Mutating a minibinder against AhpD

The target is the alkyl hydroperoxide reductase AhpD from Corynebacterium kroppenstedtii.

Target sequence: MALDNLKEGLPEYAKDLKLNLGTLSRSTELSEQQLWGTFLATAAATRNDTIISEIAEEASQHLSDEYVNAAYGAASIMAMNNVAYRAKSFLGSDYAQVRMGLRMNIINKSGIDKVDFELMALAVSTINGCHDCTKAHEKTVTSEGLTKEQVFEAVKIAATIQGVAQAIQIEAAR

Starting binder sequence: NAARRRRALREARRKRRRMRSPRVREKLRDLLARLRAARAAGGDFDEFEDEMNDLADEAEAEEGEPFLLPELMRLFSDVMQ

Structure prediction before any mutation:
């Protein structure tokens, strides 16, 4: 069923991650597009070729081409933004008023529902560890009607995907 | 849709009034008026994209508010819809 190849490849020490994958893949807290878009965007954010390819194969059966493109766009643009805004925070008030000077228009021109893009961006931001980005995206999606439970479902996907990618990387090196 | 557009316009005007820079406030007022006129004439977001990015970037810098740039870009996009 969903993600069978990925789950079957996980070692015994990753059993909890395997169980979490199964549970989250059956979640009804998010719409089908939100769920699989978030799986794909967070898989891309791990930068692990195996999880990207396995998740993309499954997610493409659930997502339109526009949602697939947007998931990759979210992973890519937030890789940039999470660096830039995290750096602004680290550098502090001396840099707060330096112009960003970076284009990030895909956030508003993704070709999909803007809330769904923002949810993907939120999940990616948690993987990349950007405090300010995560808070800004959370504010946007909850102001548009998503519940804290729905937001945290996306976070649970991000956390699980990151752990699975780590296990895959370990097994490839052993 | 018209409701989202009206909400975005109200939010953009509220943010404009709260900005500390007189120059940014005036540029925002002028840009919002031109966006509304262009929309009424059948224009689209792409025609203003460079100007929107530049002003949103300037506003974020002048206010020192993280992520004001993409927030303003969202509001501009919604006003053009």
């Amino acid at each position: 069923m969903a993600l069978d190849n990925l789950k079957e490849g996980l070692p015994e020490y990753a059993k909890d991650l395997k169980l979490n994958l199964g549970t989250l893949s059956r979640s009804t807290e998010l719409s089908e597009q939100q769920l699989w878009g978030t799986f794909l965007a967070t898989a891309a954010a791990t930068r692990n070729d195996t999880i990207i390819s396995e998740i993309a194969e499954e997610a493409s059966q659930h997502l339109s081409d526009e949602y697939v493109n947007a998931a990759y766009g979210a992973a890519s643009i937030m890789a940039m933004n999470n660096v830039a805004y995290r750096a602004k925070s680290f550098l502090g008030s001396d840099y707060a008023q330096v112009r960003m000077g970076l284009r990030m228009n895909i956030i508003n021109k993704s070709g999909i529902d803007k809330v769904d893009f923002e949810l993907m961006a939120l999940a990616v931001s948690t993987i990349n560890g950007c405090h300010d980005c995560t808070k800004a995206h959370e504010k946007t999606v909850t102001s548009e009607g998503l519940t804290k439970e729905q937001v945290f479902e996306a976070v649970k996907i991000a956390a699980t995907i990151q752990g699975v990618a780590q296990a895959i990387q370990i097994e490839a090196a052993r | 849709n018209a409701a989202r557009r009206r909400r975005a316009l109200r939010e953009a005007r509220r943010k404009r009034r709260r900005m500390r820079s007189p120059r940014v406030r005036e540029k925002l007022r002028d840009l919002l008026a031109r966006l509304r006129a262009a929309r009424a004439a059948g224009g689209d977001f792409d025609e203003f994209e460079d100007e929107m990015n530049d002003l949103a970037d300037e506003a974020e810098a002048e206010e020192g508010e993280p992520f004001l740039l993409p927030e303003l870009m969202r509001l501009f996009s919604d006003v053009m819809q």

Every structure and every effect on binding described here is computed rather than measured.

What does p.Glu49Gln + p.Asp50Glu + p.Glu60Leu + p.Phe67Tyr do to the starting binder, our first parent? The calculation strongly disfavors it, and the parent stays. In the parent, Glu49 and Asp50 form salt bridges with target Lys109 and Arg103, while binder Glu60 and Phe67 meet target Tyr85. The mutant cannot be placed reliably, so its contacts are unknown and no single mutation can be blamed.

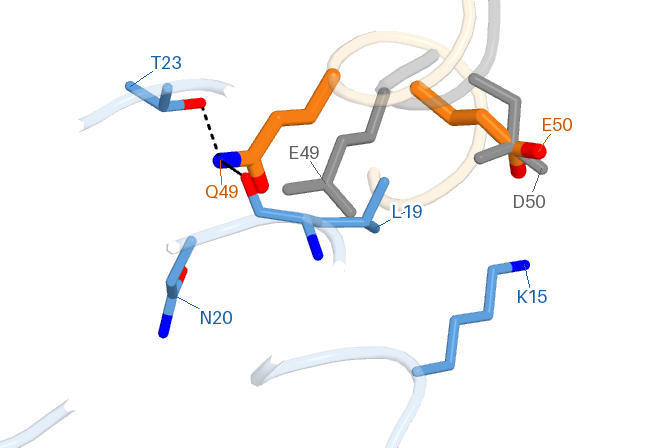
The p.Glu49Gln + p.Asp50Glu sites, parent overlaid on the mutant pose, with old side chains gray, new ones orange, and target Lys15, Leu19, Asn20 and Thr23 blue. The close-ups each come from a single predicted structure, whose polar contacts are dashed; a bond that most other predictions lack is treated as absent in the text.

How does p.Gly64Trp + p.Pro70Val fare? It is heavily disfavored. The parent's loop residue Gly64 grazes target Ala96 and Gln97, and its Pro70 rests against target Met104. The mutant has no dependable pose. Glycine and proline both shape the backbone, so replacing them may disturb the turn into the binder's last helix.

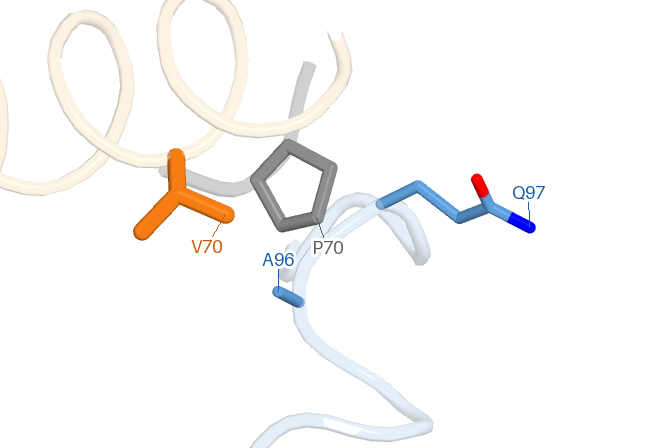
The p.Pro70Val site, parent overlaid on the mutant pose, with target Ala96 and Gln97.

What about p.Glu49Ile + p.Arg74Ser? This mutant is favored by the calculation and becomes the parent. Binder position 49 gives up its salt bridge to target Lys109 and hydrogen bond to Asn105, and the isoleucine lies against both. Binder Arg74 only brushes the target, whereas Ser74 hydrogen-bonds to target Glu118. Either the nonpolar packing or the short polar link could supply the gain.

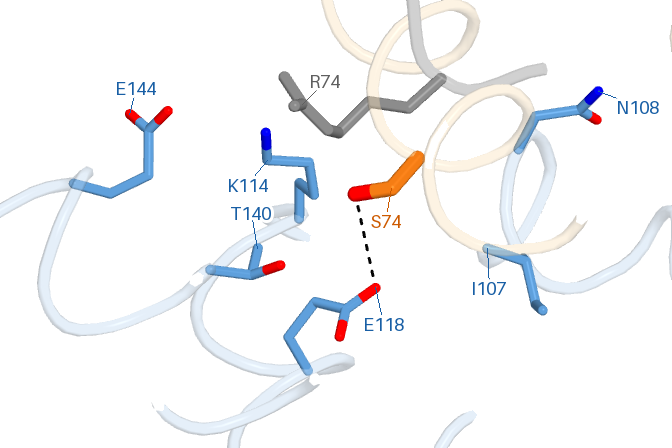
The p.Arg74Ser site with target Ile107, Asn108, Lys114, Glu118, Thr140 and Glu144.

Where does p.Arg7Lys + p.Gly64Ala + p.Pro70Met + p.Met73Gln lead? The calculation disfavors it by a wide margin. The parent's Arg7 pairs with target Glu144, and its Pro70 and Met73 together cover target Tyr85, Met104, Asn105, Ile107 and Asn108. Without a trustworthy model of the mutant complex, we cannot say which contacts survive.

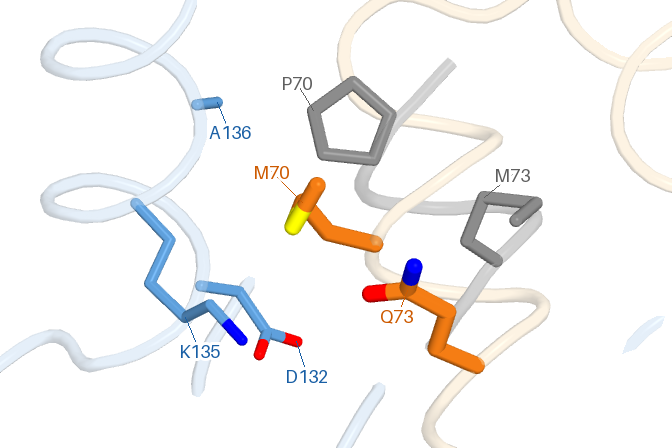
The p.Pro70Met + p.Met73Gln sites, parent overlaid on the mutant pose, with target Asp132, Lys135 and Ala136.

And p.Glu62Ala + p.Met73Gln? This pair is also strongly disfavored. The parent's Glu62 has a backbone hydrogen bond with target Gln97, and its Met73 lies against target Asn105, Ile107 and Asn108. The mutant's placement is uncertain, and either the lost charge or the more polar residue 73 might contribute.

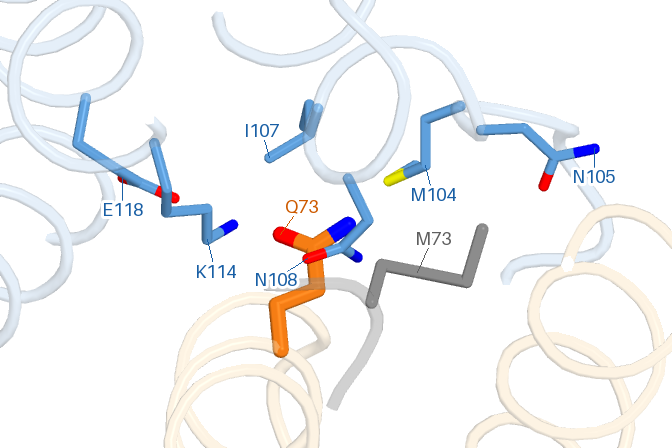
The p.Met73Gln site with target Met104, Asn105, Ile107 and Asn108.

What would you expect of p.Phe45Met + p.Phe67His + p.Pro70Phe + p.Ser74Arg? The calculation is essentially indifferent, and the parent is kept. Binder Met45 reaches target Lys109, binder His67 keeps its predecessor's neighbors, and binder Phe70 adds target Asn81, Ile107 and His137. However, the hydrogen bond to target Glu118 disappears, as does binder Asn53's packing with target Arg103. Gains and losses may cancel.

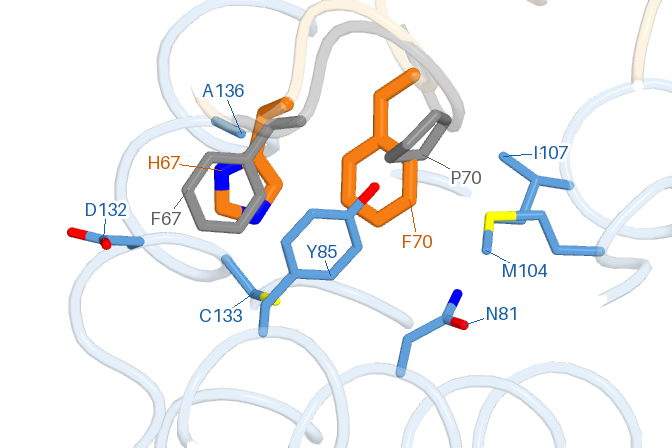
The p.Pro70Phe + p.Phe67His sites with target Asn81, Tyr85, Met104, Ile107 and Asp132.

How is p.Arg7Lys + p.Phe67Ala + p.Pro70Met received? It is sharply disfavored. The parent's Phe67 spreads across target Tyr85, Asp132, Cys133 and Ala136, which alanine is too small to do. That may matter in this parent, but the mutant has no reliable pose and the mutations are not separated.

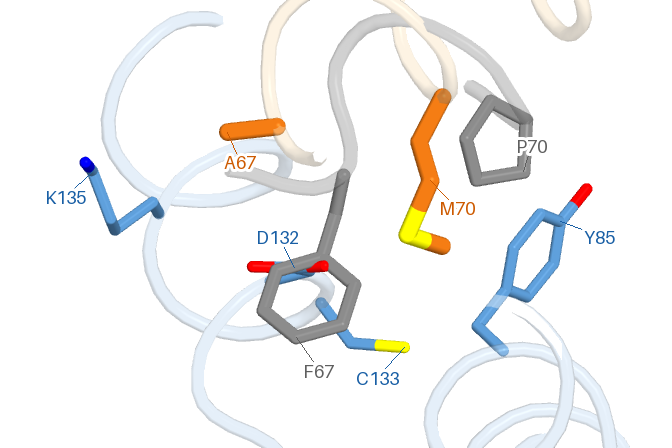
The p.Phe67Ala + p.Pro70Met sites, parent overlaid on the mutant pose, with target Tyr85, Asp132, Cys133 and Lys135.

What follows from p.Phe67Gln + p.Pro70Ala + p.Met80Thr? The calculation strongly disfavors it. In the parent, Phe67 and Pro70 both touch target Tyr85, and binder Met80 touches target Asn108. Each replacement offers less nonpolar surface, a possible reason why no convincing complex emerges.

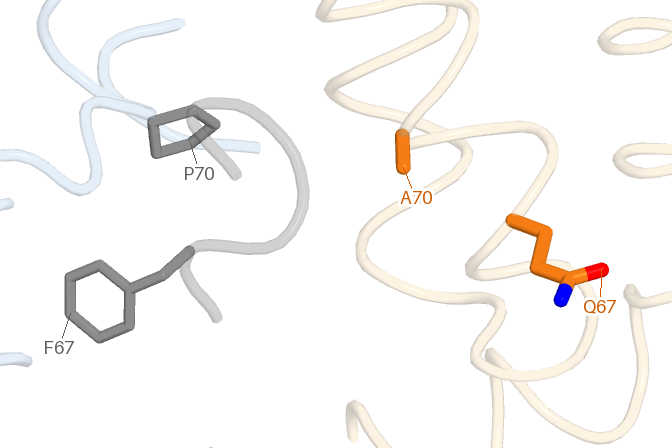
The p.Phe67Gln + p.Pro70Ala sites, parent overlaid on the mutant pose, with no target residue drawn.

What of p.Arg7Lys + p.Pro70Met + p.Met80Arg? The calculation favors it, and all three mutations pass into the parent. Binder Lys7 keeps the salt bridge to target Glu144 and adds a hydrogen bond to the target backbone at Ser143. Where proline meets target Tyr85 and Met104, the flexible Met70 reaches target Met78, Tyr85, Ile107 and His137. Binder Arg80 adds hydrogen bonds to the side chain and backbone of target Asn108. The first two mutations also appear in disfavored mutants, so their value seems to depend on their company.

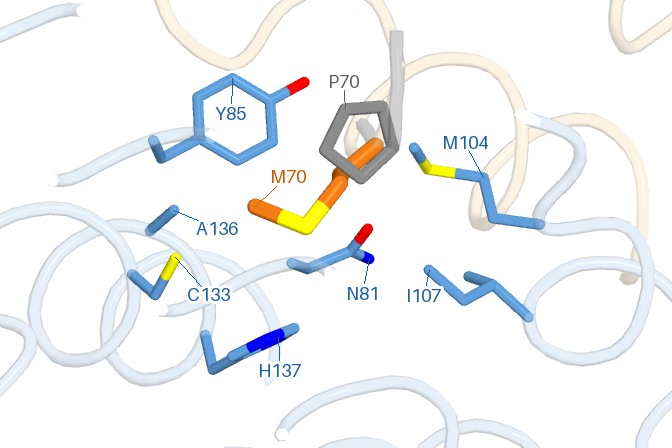
The p.Pro70Met site with target Asn81, Tyr85, Met104, Ile107 and His137.

How does this parent take p.Gly64Ala + p.Phe67Ala + p.Met73Gln? The mutant is heavily disfavored. It gives up the loop glycine, the ring beside target Tyr85, Asp132 and Ala136, and the methionine beside target Ile107. Its position on the target is unresolved, so contacts cannot tell us which loss matters.

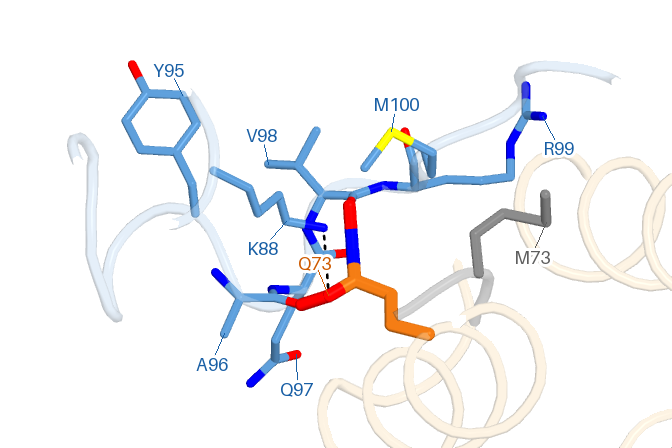
The p.Met73Gln site, parent overlaid on the mutant pose, with target Lys88 and Tyr95 through Met100.

What happens with p.Phe48Tyr + p.Met73Gln + p.Ser77Gly? It is slightly disfavored, and the parent stands. Binder residue 48 has no stable target contact either way. Binder Gln73 hydrogen-bonds to target Asn105 and Asn108, so glutamine can fit here. The small cost may come from Gly77 largely releasing target Asn108, or from lost contacts with target Lys114, Glu118 and Lys139.

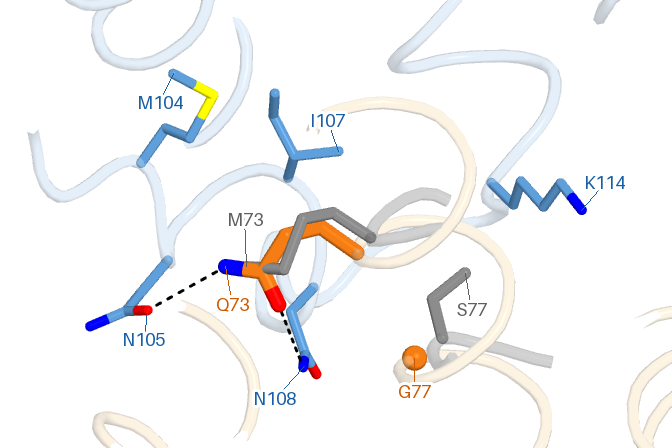
The p.Met73Gln + p.Ser77Gly sites with target Met104, Asn105, Ile107, Asn108 and Lys114.

Which way does p.Leu69Met + p.Met70Gln + p.Phe76Ser go? It is strongly disfavored by the calculation. Binder Met69 keeps leucine's partners, while Gln70 hydrogen-bonds to target Asn81 and His137, and binder Ser76 to target Asn108. Yet contact with target Met78 is lost, along with binder Lys7's salt bridge. The new hydrogen bonds may not repay the cost of stripping water from polar groups in a partly nonpolar site.

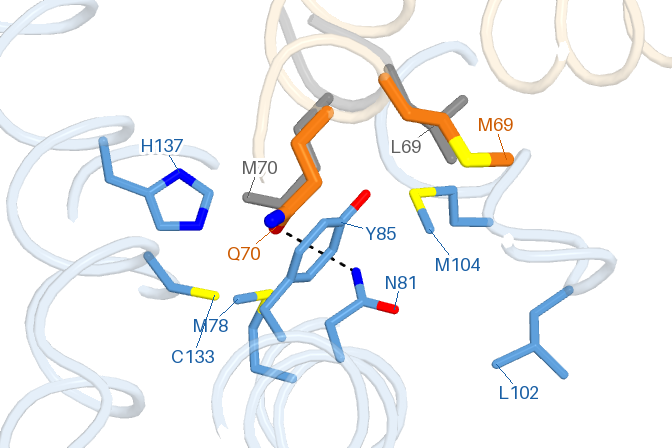
The p.Met70Gln + p.Leu69Met sites with target Met78, Asn81, Tyr85, Met104 and His137.

What does p.Arg13Glu + p.Gly64Ala bring? The calculation disfavors it greatly. The parent's Arg13 makes no lasting target contact and its Gly64 only skims target Ala96 and Gln97, yet the mutant cannot be positioned with confidence. Direct contacts do not explain this. Perhaps the loop needs a backbone shape that glycine adopts most easily.

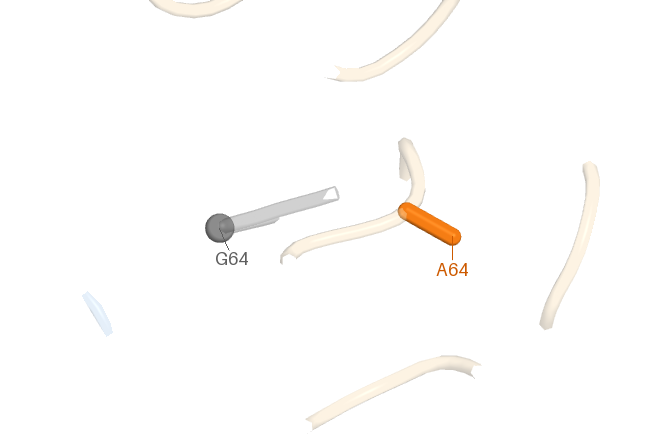
The p.Gly64Ala site, parent overlaid on the mutant pose, with no target residue drawn.

And p.Asn1Ser + p.Arg13Glu + p.Phe67Ala + p.Leu69Gln? This set is favored by the calculation and becomes the parent. Binder residues 1 and 13 still lack steady target contacts. Binder Leu69 lies against target Met100 and Met104; glutamine keeps the latter and hydrogen-bonds to the target backbone at Leu102. Binder Ala67 retains only target Tyr85, but neighboring Pro66 now meets target Asp132. These additions may offset the missing ring. Since Glu13 is accepted here, Ala64 is the likelier problem in the previous mutant.

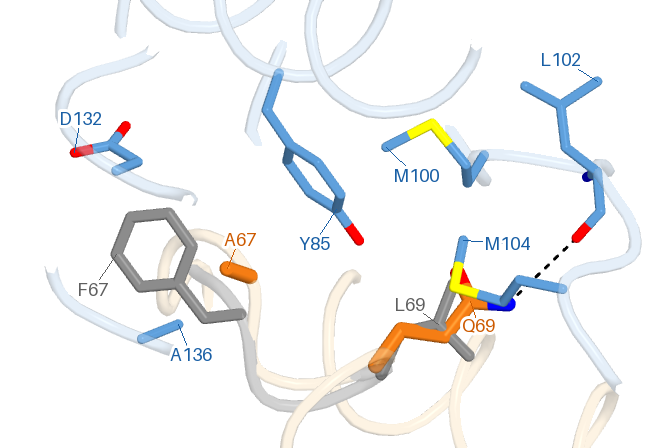
The p.Leu69Gln + p.Phe67Ala sites with target Tyr85, Met100, Leu102, Met104 and Asp132.

How does p.Ile49Met + p.Ala67Phe + p.Ser74Gln compare? The calculation disfavors it. Each larger side chain touches more: Met49 adds target Asn108, binder Phe67 regains target Asp132, Cys133 and Ala136, and binder Gln74 adds target Ile107 and Lys114. Elsewhere, packing with target Lys109 and a backbone hydrogen bond with target Arg99 are lost from binder Asp46 and Asp54, respectively. The contacts give no clear explanation.

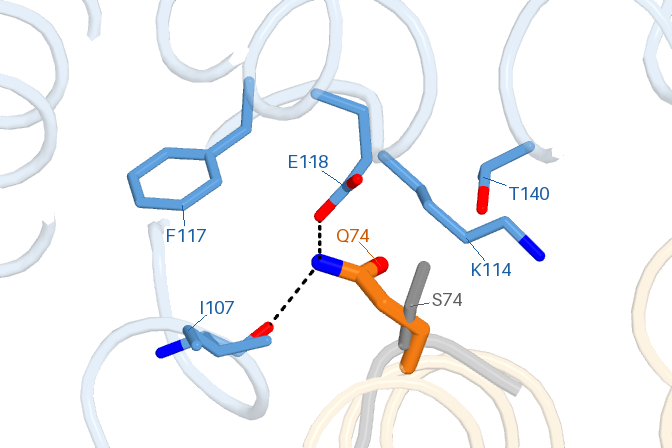
The p.Ser74Gln site with target Ile107, Lys114, Phe117, Glu118 and Thr140.

What is the verdict on p.Ile49Asp + p.Met70Phe + p.Ser74Gln? It too is disfavored. Binder Asp49 gains a salt bridge with target Lys109, binder Phe70 adds target Met104, and binder Gln74 again bonds to the target backbone at Ile107. Meanwhile, binder Arg4 loses its salt bridges to target Asp113 and Glu144, and binder Lys7 its bond to target Ser143. The local gains may come at the first helix's expense.

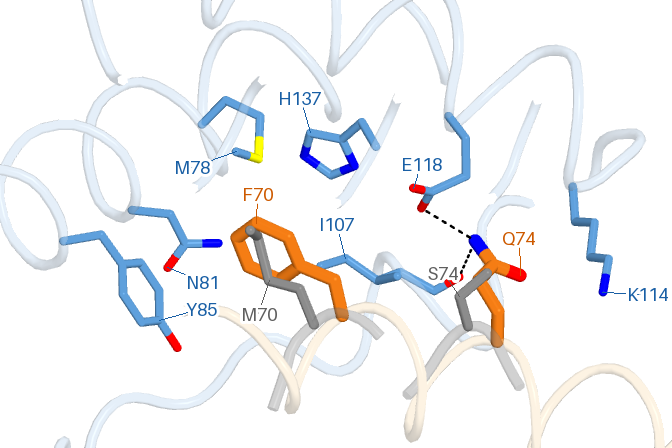
The p.Met70Phe + p.Ser74Gln sites with target Met78, Tyr85, Ile107, Lys114 and Glu118.

Where does p.Lys7Arg + p.Asn53His + p.Glu60Gln + p.Met70Phe land? It is strongly disfavored. Binder Arg7 and Gln60 preserve existing contacts, and His53 and Phe70 extend theirs. But binder Asp54 loses its salt bridge with target Arg99, binder Asp46 and Ile49 stop packing against target Lys109, and binder Arg4 approaches the similarly charged target Lys114. These indirect changes plausibly outweigh the extra packing.

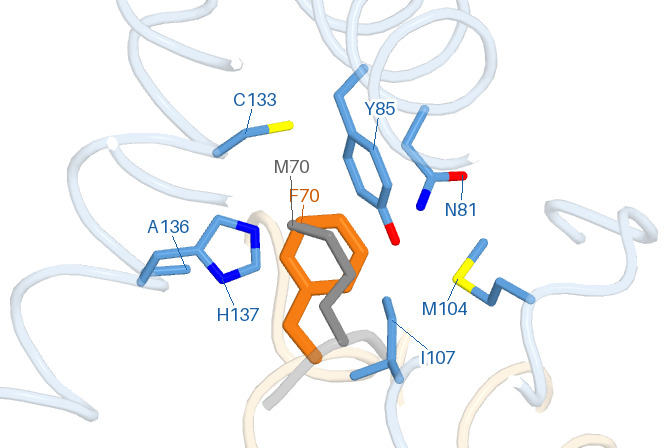
The p.Met70Phe site with target Asn81, Tyr85, Met104, Ile107, Ala136 and His137.

What comes of p.Arg4Tyr + p.Glu62Tyr + p.Ala67Ile + p.Met70Leu? The calculation disfavors it heavily. Tyrosine cannot reproduce binder Arg4's salt bridges to target Asp113 and Glu144, and branched leucine may fit less well than methionine between target Met78 and His137. Both ideas remain inferences, because the mutant has no credible pose.

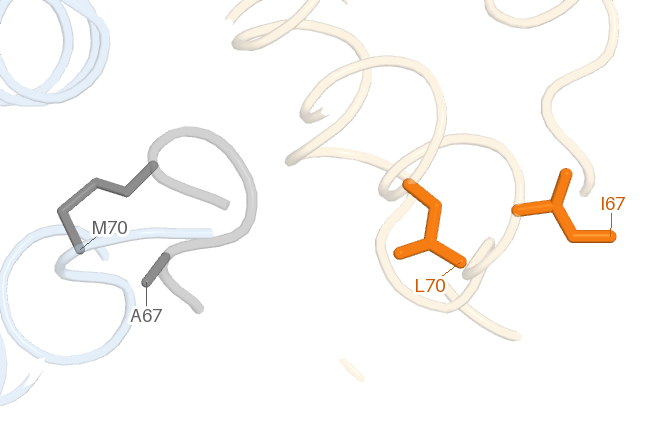
The p.Met70Leu + p.Ala67Ile sites, parent overlaid on the mutant pose, with no target residue drawn.

How about p.Arg4Gly + p.Glu62Gln + p.Gln69Val? It is disfavored by a large margin, leaving the parent unchanged. Glycine removes the charge facing target Asp113 and Glu144, and valine's side chain cannot hydrogen-bond to target Leu102. The parent's Glu62 only grazes target Gln97. The modelled complex is too uncertain to apportion the damage.

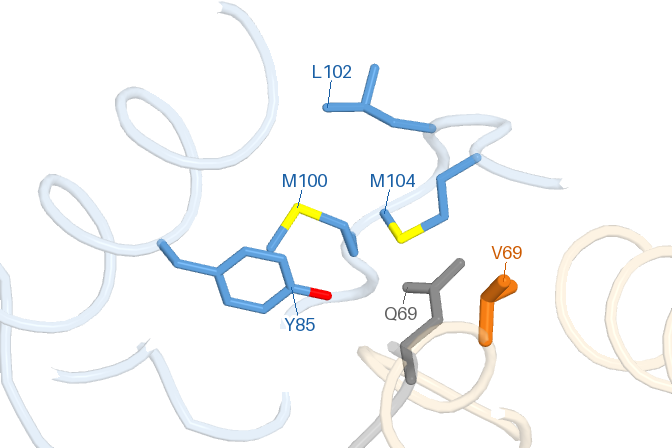
The p.Gln69Val site with target Tyr85, Met100, Leu102 and Met104.

The best design overall therefore carries p.Asn1Ser + p.Arg7Lys + p.Arg13Glu + p.Glu49Ile + p.Phe67Ala + p.Leu69Gln + p.Pro70Met + p.Arg74Ser + p.Met80Arg. The calculation strongly favors it over the start and predicts its interface with confidence.

Final binder sequence: SAARRRKALREAERKRRRMRSPRVREKLRDLLARLRAARAAGGDFDEFIDEMNDLADEAEAEEGEPALQMELMSLFSDVRQ

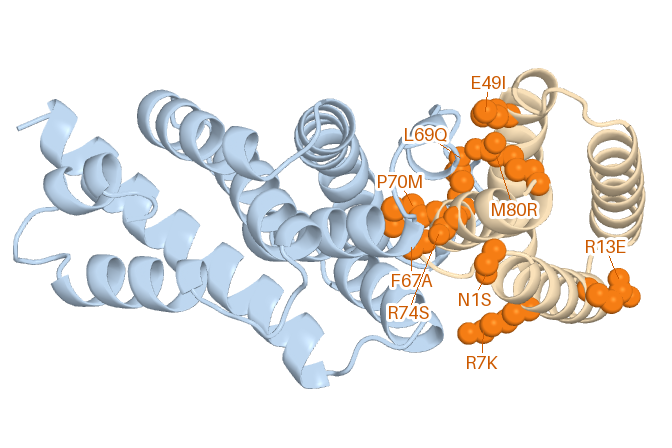
The whole final complex, target pale blue and binder pale orange, with side chains that differ from the start as orange spheres.

So what does AhpD want from a binder? Because the mutations come in groups, the predictions support combinations more firmly than single residues. They favor flexible, nonpolar methionine at binder position 70, among target Met78, Tyr85, Ile107 and His137, with binder Met73 and Ile49 covering parts of the target stretch from Met104 to Lys109. They favor hydrogen bonds around this packing: binder Asn53, Asp57 and Gln69 to the target backbone between Met100 and Met104, and binder Glu60, Ser74 and Arg80 to target Tyr85, Glu118 and Asn108, respectively. Binder position 67 can be small, at least alongside Gln69.

The predictions also favor complementary charges. Basic binder residues 4 and 7 face the acidic patch of target Asp113 and Glu144, while acidic binder residues 46, 50, 54, 57, 71 and 78 meet the target's Arg99, Arg103, Lys109, Lys114 and Lys139.

What do the predictions advise against? Every mutant replacing binder Gly64, Glu62 or Arg4 is strongly disfavored, although none of these changes is tested alone. Sets that exchange binder Met70 for glutamine, leucine or phenylalanine, or Ser74 for glutamine, are also disfavored. Above all, the predictions favor new contacts that leave the existing salt bridges in place.